Substitutions in an antibody against dynein light chain roadblock

The target is a metazoan dynein light chain roadblock: MSEVEETLKRIQSHKGVLGVIVVNQEGIPIRTTMDNATTVQYAGLLHSLTAKTRVTVRDLDPMNELYFLRIRTKKHEIMVAPDKDYLLIVVQNPSSNS

The starting antibody has these heavy and light variable domains: VH: QVQLVQSGAEVKKPGSSVKVSCKASGYTFSKASTHWVRQAPGQGLEWMGVIRPRLDTTDYNQRFKGRVTITADESTSTAYMELSSLRSEDTAVYYCAREELGKPGLDYWGQGTLVTVSS VL: DIVMTQTPLSLSVTPGQPASISCRSSRSLVLSDFFNGLHWYLQKPGQSPQLLIYKVSERFIGVPDRFSGSGSGTDFTLKISRVEAEDVGVYYCSQDLLPPITFGQGTKLEIK

Computed backbone of the complex, before any changes:
């Protein structure tokens, strides 16, 4: 039974979600709702960015911990959440333009 | 029933352009990507590019050096591929093909459009 | 570009006999147990290509179980346990991990 699979389906069902990628600690995608090429690109780049962001958070305050990273761009909003052994990446429509 | 229907055969002169259409039916167009693949006579398959309406992204095979443009009209569920500066080696059958979100592989293909480039 | 190399390029088989087609990639196409980018297509005479096997070993809907795919890393195999007349055509392997999507040269299967 895959708790990862059930979580991925639940997140993908939310309105505005365009895709979901689950990445392991080495930056290798293990589950995706997106095409292979986009998955490999996003996994590699966002895994690398998240690693750097964790260092930054720890350098600012050694008692702190990165919970999630939220990137809003012209076309998309990307949520990146570390979860123990995995990195969850959610690509979604941007928030309302207000 | 998933179906991809392409525009008819074309005969073109070198240096001109061609635009091939691919009308999709039987599925939600924006929930899939549309790829273009060509096959020269007696040859194998060559990927040209993809349009992903949901992500609003397009990727191209760099072998075409910017001669290829892929667009889509979601209101008519139609994808287009335009190849410019045609050469005789562009003579081929041009296919559109669907890739469903989260299911890799080109699962449904159009019937093909023969484009002949001759002087 | 990832180069896909098929062997043999041509194969003549007596009906009812097995057939095997090899595909080798210039880079690994299996990244994890659940994520890989190797697929097989069949183009029957006069037809568009059709998907047979995706993700190395998964049969597409409607594909008979006499077709099987296997492999790992850079070496992959398509097997037909008992060839039938309807299996004639050109078989292509393909990768979709790194653009451009690339195909093998094709293996033409004929009935002897």
């Amino acid at each position: 039974m895959s708790e990862v699979e059930e979580t991925l389906k639940r997140i993908q069902s939310h309105k505005g979600v365009l895709g979901v990628i689950v990445v392991n600690q080495e930056g290798i995608p293990i589950r995706t709702t997106m095409d292979n090429a986009t998955t490999v690109q996003y996994a590699g780049l966002l895994h690398s960015l998240t690693a750097k962001t964790r260092v930054t958070v720890r350098d600012l305050d050694p008692m702190n911990e990165l919970y999630f990273l939220r990137i809003r761009t012209k076309k998309h909003e990307i949520m990146v959440a570390p979860d123990k052994d995995y990195l969850l990446i959610v690509v979604q429509n941007p928030s309302s333009n207000s | 029933q998933v179906q991809l229907v392409q525009s008819g055969a074309e005969v073109k002169k070198p240096g001109s352009s061609v635009k091939v259409s691919c009308k999709a039916s039987g599925y939600t167009f924006s929930k899939a990507s549309t790829h273009w693949v060509r096959q020269a006579p007696g040859q194998g398959l060559e990927w040209m590019g993809v349009i992903r309406p949901r992500l609003d992204t397009t990727d191209y095979n760099q072998r075409f050096k910017g001669r290829v443009t892929i667009t889509a009209d979601e209101s008519t569920s139609t994808a287009y591929m335009e190849l410019s500066s045609l050469r005789s080696e562009d003579t081929a059958v041009y296919y559109c093909a669907r890739e469903e979100l989260g299911k890799p592989g080109l699962d449904y293909w159009g019937q093909g459009t023969l484009v002949t480039v001759s002087s | 570009d990832i180069v896909m190399t098929q062997t043999p390029l041509s194969l003549s088989v007596t009906p009812g006999q097995p057939a095997s087609i090899s595909c080798r990639s210039s880079r690994s196409l299996v990244l994890s147990d659940f994520f890989n980018g190797l697929h097989w297509y069949l183009q029957k005479p006069g037809q568009s290509p059709q998907l047979l096997i995706y993700k190395v070993s998964e049969r597409f809907i409607g594909v008979p179980d006499r077709f099987s795919g296997s492999g790992s890393g850079t070496d992959f195999t398509l097997k037909i346990s008992r060839v039938e007349a309807e299996d004639v055509g050109v078989y292509y392997c393909s990768q979709d991990l790194l653009p451009p999507i690339t195909f093998g040269q094709g293996t033409k299967l004929e009935i002897k």

The site centers on target residues 28 to 40, with Leu18, Lys75 and His76 alongside. Heavy CDR-H2 reaches Leu18, Met34, Asp35, Lys75 and His76, while light CDR-L1 and CDR-L3 cover Pro29, Arg31, Thr32 and the helix starting at Asn36. Numbering is sequential along each chain. All structures and binding effects here come from computation, not experiment. Each round modifies the working design, the best so far.

Round one changes heavy leucine 55 to phenylalanine, heavy leucine 101 to aspartate, light aspartate 96 to serine and light leucine 97 to glutamate. The predicted effect is strongly negative. Originally, heavy Leu55 nestles against target Leu18, Met34 and His76, and both light residues touch target Asn36. The variant cannot be placed reliably, so no single substitution can be blamed.

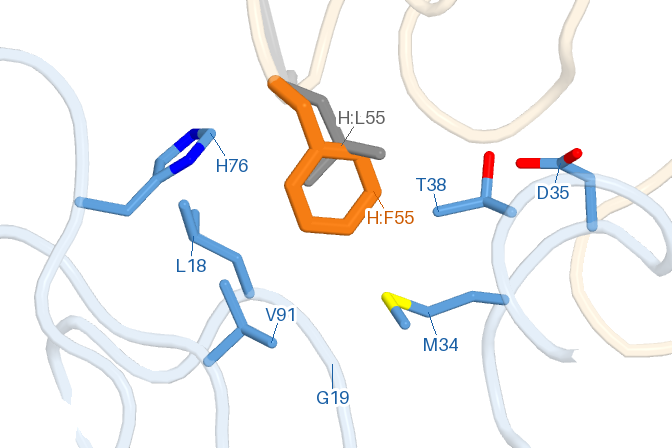
Heavy leucine 55 to phenylalanine near target Leu18, Met34 and His76, with the old side chain gray, the new one orange and the target blue. Each close-up shows one of several predicted models, with close polar atoms joined by dashes; the discussion ignores those that don't recur across predictions.

Round two takes heavy glycine 102 to alanine, heavy proline 104 to tyrosine, light phenylalanine 35 to leucine and light proline 99 to aspartate. The modelled interface deteriorates sharply. Light Phe35 spans target Pro29, Thr32, Asn36, Thr39 and Val40, whereas leucine keeps only Pro29. Light Asp99 merely grazes target Ala37, where proline packed, and neither heavy substitution adds firm contact. Lost packing is a plausible cause.

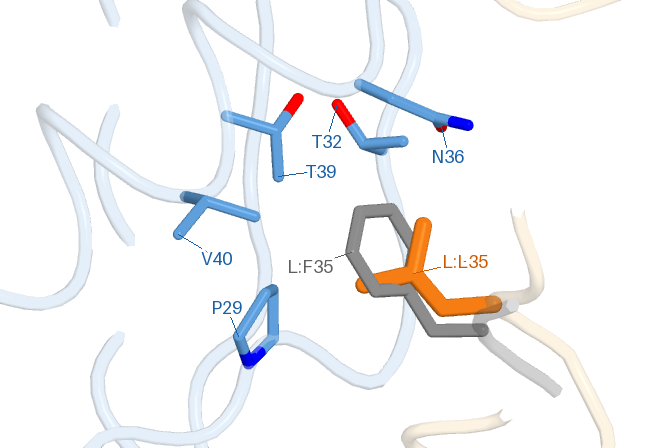
Light phenylalanine 35 to leucine, with target Pro29, Thr32, Asn36, Thr39 and Val40.

Changing light aspartate 96 to phenylalanine and light leucine 97 to glycine, in round three, is predicted to diminish binding. Both original residues pack against target Asn36, and the aspartate hydrogen-bonds to it. Phenylalanine offers only a backbone hydrogen bond, and glycine has no side chain to pack, which probably loosens the hold on this helix.

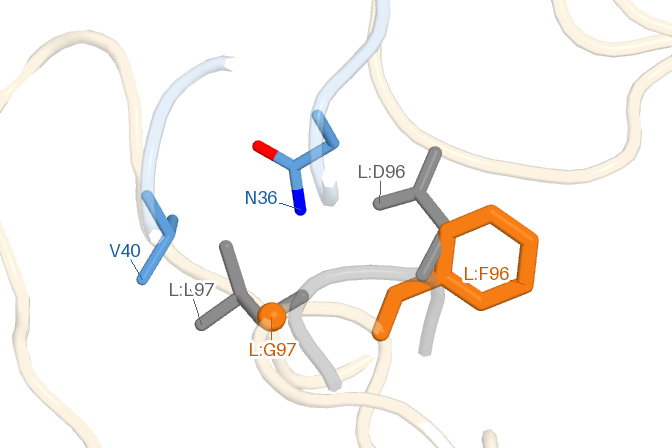
Light aspartate 96 to phenylalanine and leucine 97 to glycine, with target Asn36 and Val40.

Round four pairs heavy glutamate 99 to tyrosine with light glycine 37 to threonine, and predicted binding is about unchanged. Both positions gain contact: the tyrosine lies against target Asp35 and hydrogen-bonds to the backbone of target Asn36, which the threonine also touches. Light Leu97 loses its packing there, however, perhaps cancelling the gain. The starting design stays.

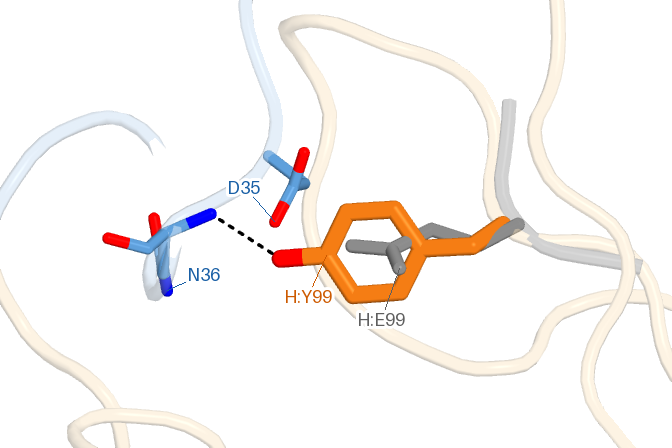
Heavy glutamate 99 to tyrosine, with target Asp35 and Asn36.

In round five, heavy leucine 101 to glutamine is predicted to boost binding. Leucine only brushes target Thr33, but the glutamine amide hydrogen-bonds to the backbone of target Leu18 and Thr33. Exposed backbone offers polar partners that a hydrocarbon cannot use, which likely explains the gain. Heavy Gln101 enters the working design.

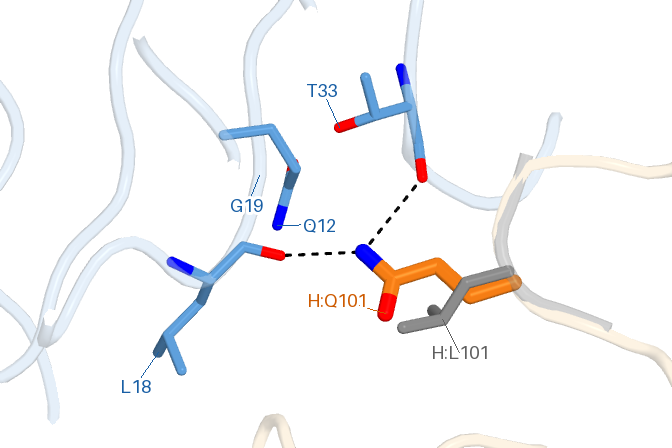
Heavy leucine 101 to glutamine, with target Leu18 and Thr33.

Round six, heavy arginine 54 to leucine, has a neutral predicted effect. Leucine keeps the packing on target Leu18 but gives up a hydrogen bond to the backbone of target Val17, while the light Asn36 backbone gains one to target Asn36. The arginine seems dispensable, though it remains for now.

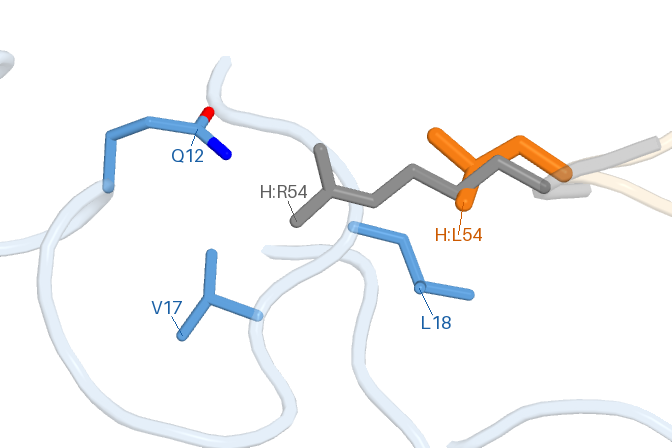
Heavy arginine 54 to leucine, with target Val17 and Leu18.

With heavy arginine 52 to tyrosine and light leucine 31 to proline, the round seven variant is predicted to bind far worse. Heavy Arg52 forms a salt bridge with target Asp35, while light Leu31 only skims target Ile28 and Val40. No dependable binding position emerges. Losing the charge pair is a likely cause, although proline could also distort CDR-L1.

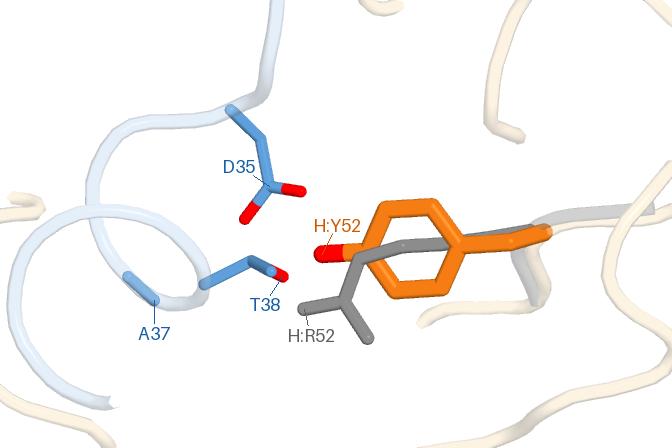
Heavy arginine 52 to tyrosine, laid onto the earlier design's pose, with target Asp35, Ala37 and Thr38.

Round eight changes light serine 32 to isoleucine, and the predicted effect is negative. Serine hydrogen-bonds to the backbone of target Pro29; isoleucine instead rests against target Ile28 and Ile30. Light Leu97 also shifts from target Asn36 to Val40. The added hydrophobic contact apparently does not repay the lost bond.

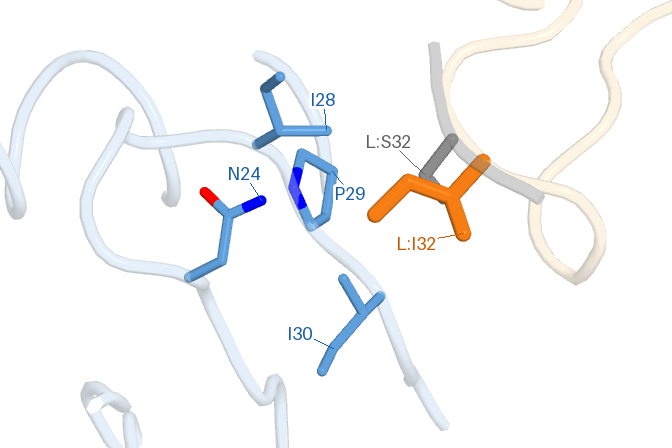
Light serine 32 to isoleucine, with target Ile28, Pro29 and Ile30.

Heavy arginine 52 to phenylalanine, in round nine, is predicted to diminish binding severely. Again the antibody finds no reliable placement, this time after a single substitution. Neither aromatic ring tried here can pair with the negative charge of target Asp35, suggesting that the salt bridge anchors the complex.

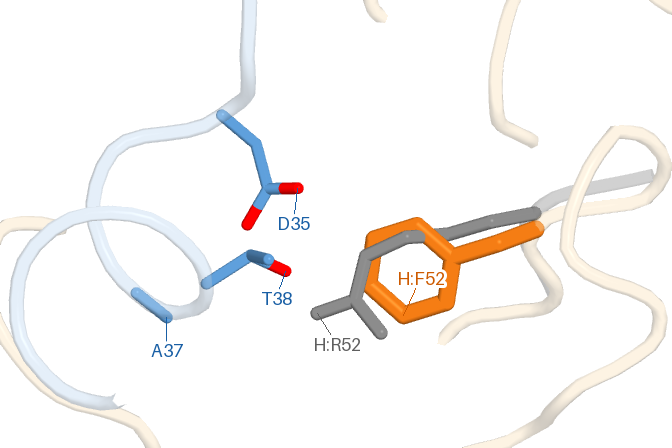
Heavy arginine 52 to phenylalanine, laid onto the earlier design's pose, with target Asp35, Ala37 and Thr38.

Round ten combines heavy serine 30 to arginine with light phenylalanine 35 to isoleucine. The modelled interface improves, and both are carried forward. Heavy position 30 makes no lasting target contact either way. Light Ile35 leaves the target helix to lie along Pro29, Ile30, Arg31 and Thr32, where its branched shape may fit well. Light Ser32 gains packing on target Ile30 and heavy Asp56 on target Lys75, while heavy Gly102 loses a backbone bond to target Thr33. Neither substitution is tested alone, so the credit is shared.

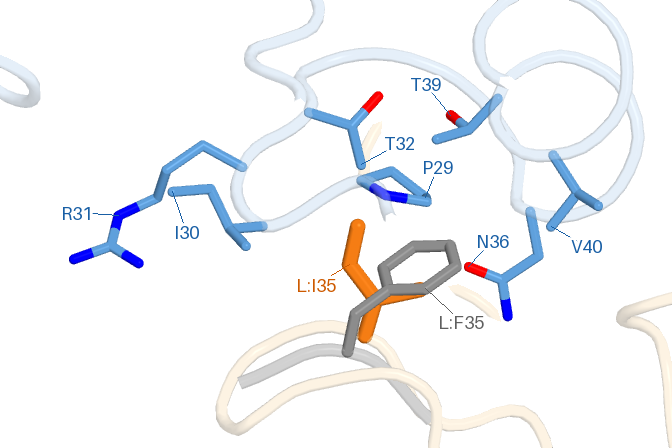
Light phenylalanine 35 to isoleucine, with target Pro29 through Thr32, Asn36, Thr39 and Val40.

For round eleven, light leucine 97 to tyrosine, the predicted effect is strongly negative. Both side chains pack on target Asn36, and light Phe34 even gains contact with target Ile30. The contacts do not explain this result.

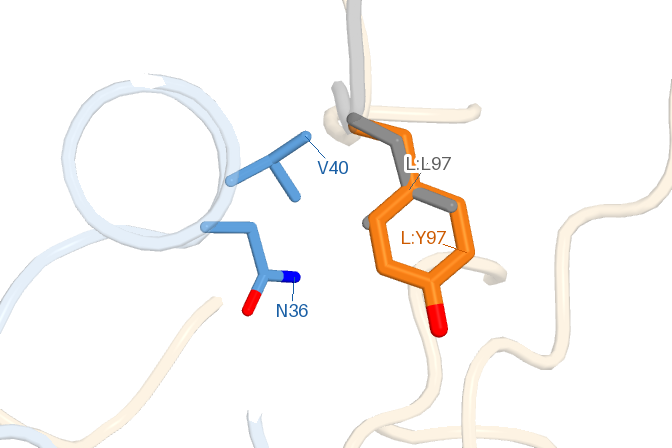
Light leucine 97 to tyrosine, with target Asn36 and Val40.

Round twelve brings together heavy arginine 54 to leucine, light leucine 31 to valine, light asparagine 36 to valine and light proline 99 to leucine. The variant is predicted to bind better and becomes the working design. Heavy Leu54, light Val31 and light Leu99 keep their predecessors' packing on target Leu18, Pro29 and Ala37, respectively. Light position 36 goes from a glancing contact to bonding target Asn36 through its backbone. Heavy Gly102 regains its bond to target Thr33, though heavy Asp56 loses its packing on target Lys75. The gain may reflect better-seated loops, but belongs to the set.

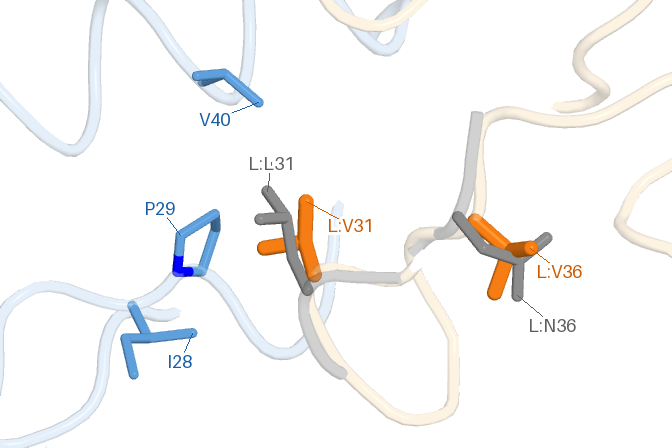
Light leucine 31 to valine and asparagine 36 to valine, with target Ile28, Pro29 and Val40.

The modelled interface deteriorates in round thirteen, with light aspartate 96 to leucine. Aspartate packs against and hydrogen-bonds to target Asn36, and shares a backbone bond with target Ala37. Leucine has only a backbone bond to Asn36, like phenylalanine earlier. A hydrophobic side chain seems poorly suited to this polar helix start.

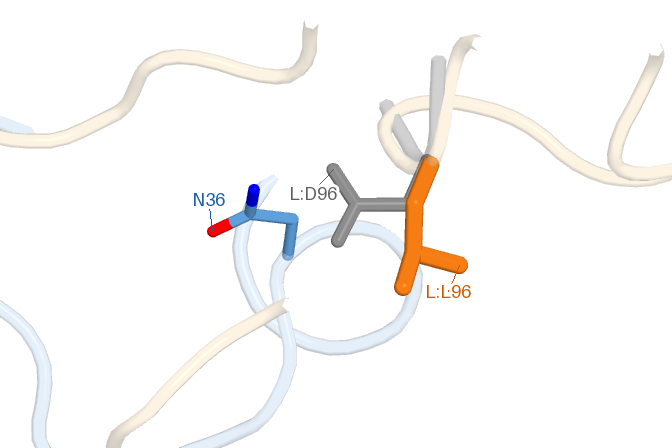
Light aspartate 96 to leucine, with target Asn36.

Round fourteen changes heavy proline 104 to leucine, light serine 32 to isoleucine, light leucine 97 to proline and light leucine 98 to tryptophan. The result is predicted to bind much worse. Light Trp98 gains packing on target Val40 and light Pro97 still meets target Asn36, but heavy Leu104 makes no stable contact. Light Ile32 again forfeits the bond to target Pro29, light Ile35 slips off target Ile30 and Arg31, and heavy Gly102 releases target Thr33. These losses probably outweigh the new contacts.

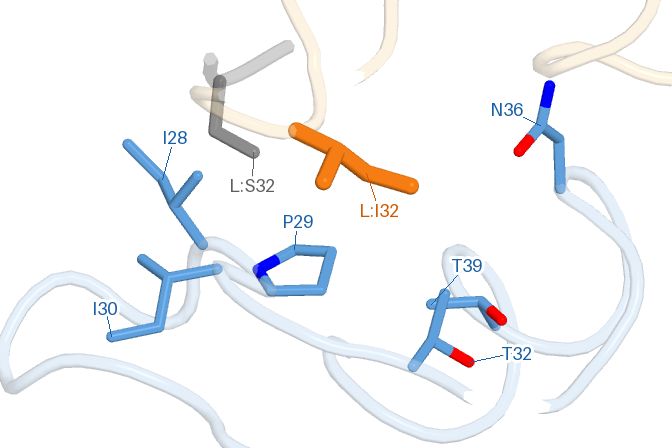
Light serine 32 to isoleucine, with target Ile28, Pro29 and Ile30.

Heavy leucine 54 to isoleucine, in round fifteen, leaves predicted binding essentially level. Both isomers pack on target Leu18, so branching seems unimportant here, and leucine stays.

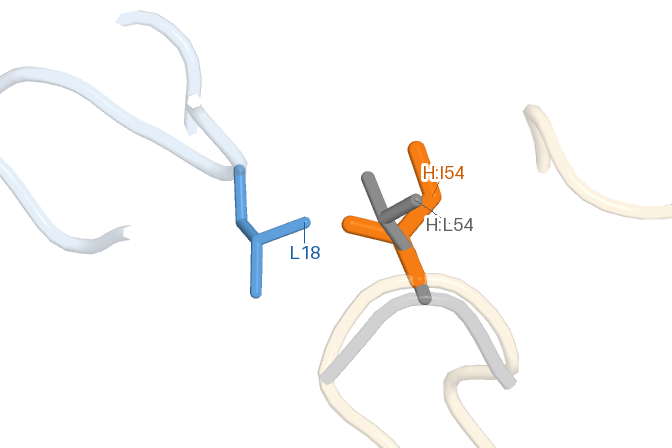
Heavy leucine 54 to isoleucine, with target Leu18.

Round sixteen tries heavy leucine 54 to glutamine, and the modelled interface neither improves nor deteriorates appreciably. Glutamine also leans on target Leu18, suggesting that a stretch of aliphatic side chain suffices, whatever its tip. Leucine is retained.

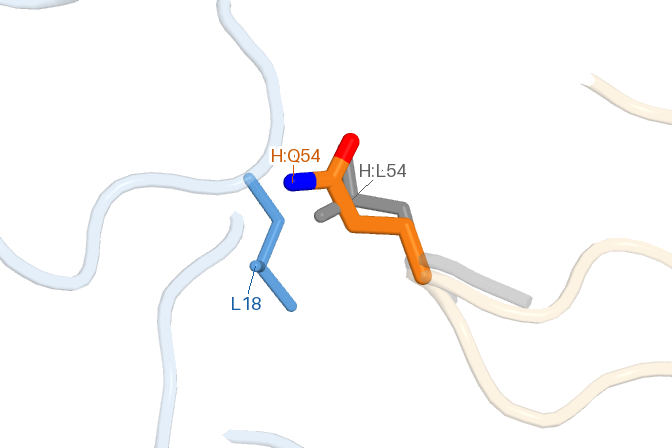
Heavy leucine 54 to glutamine, with target Leu18.

The best design is that of round twelve, carrying heavy Arg30, Leu54 and Gln101 and light Val31, Ile35, Val36 and Leu99. It has a confidently modelled interface and is predicted to bind far better than the start.

Its sequences are: VH: QVQLVQSGAEVKKPGSSVKVSCKASGYTFRKASTHWVRQAPGQGLEWMGVIRPLLDTTDYNQRFKGRVTITADESTSTAYMELSSLRSEDTAVYYCAREEQGKPGLDYWGQGTLVTVSS VL: DIVMTQTPLSLSVTPGQPASISCRSSRSLVVSDFIVGLHWYLQKPGQSPQLLIYKVSERFIGVPDRFSGSGSGTDFTLKISRVEAEDVGVYYCSQDLLLPITFGQGTKLEIK

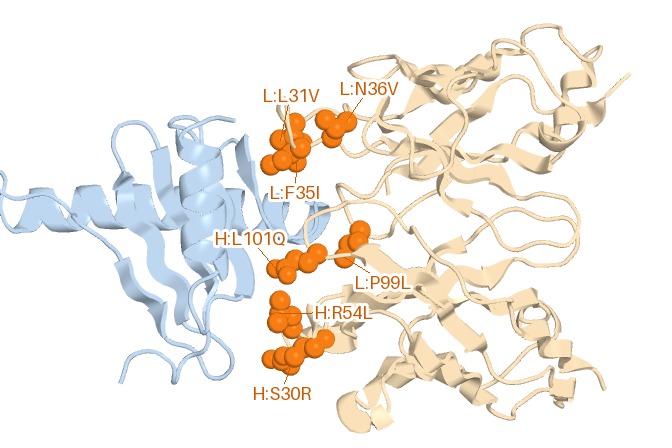
The final complex, with the target pale blue, the antibody pale orange and side chains that differ from the start as orange spheres.

The predictions favor well-placed polar groups against this target: heavy Arg52 pairing with target Asp35, heavy Gln101 reaching the backbone of target Leu18, light Ser32 bonding to the backbone of target Pro29, and light Asp96 engaging target Asn36. Around them they favor moderately sized aliphatic side chains, with heavy Leu55 against target Leu18, Met34 and His76, light Ile35 along target Pro29 to Thr32, and light Leu97 on target Asn36, although the first two are never varied alone. Heavy position 54 tolerates arginine, leucine, isoleucine or glutamine. The predictions disfavor aromatics at heavy 52, tyrosine at light 97, and trading the hydrogen-bonding side chains at light 32 and 96 for hydrophobic bulk.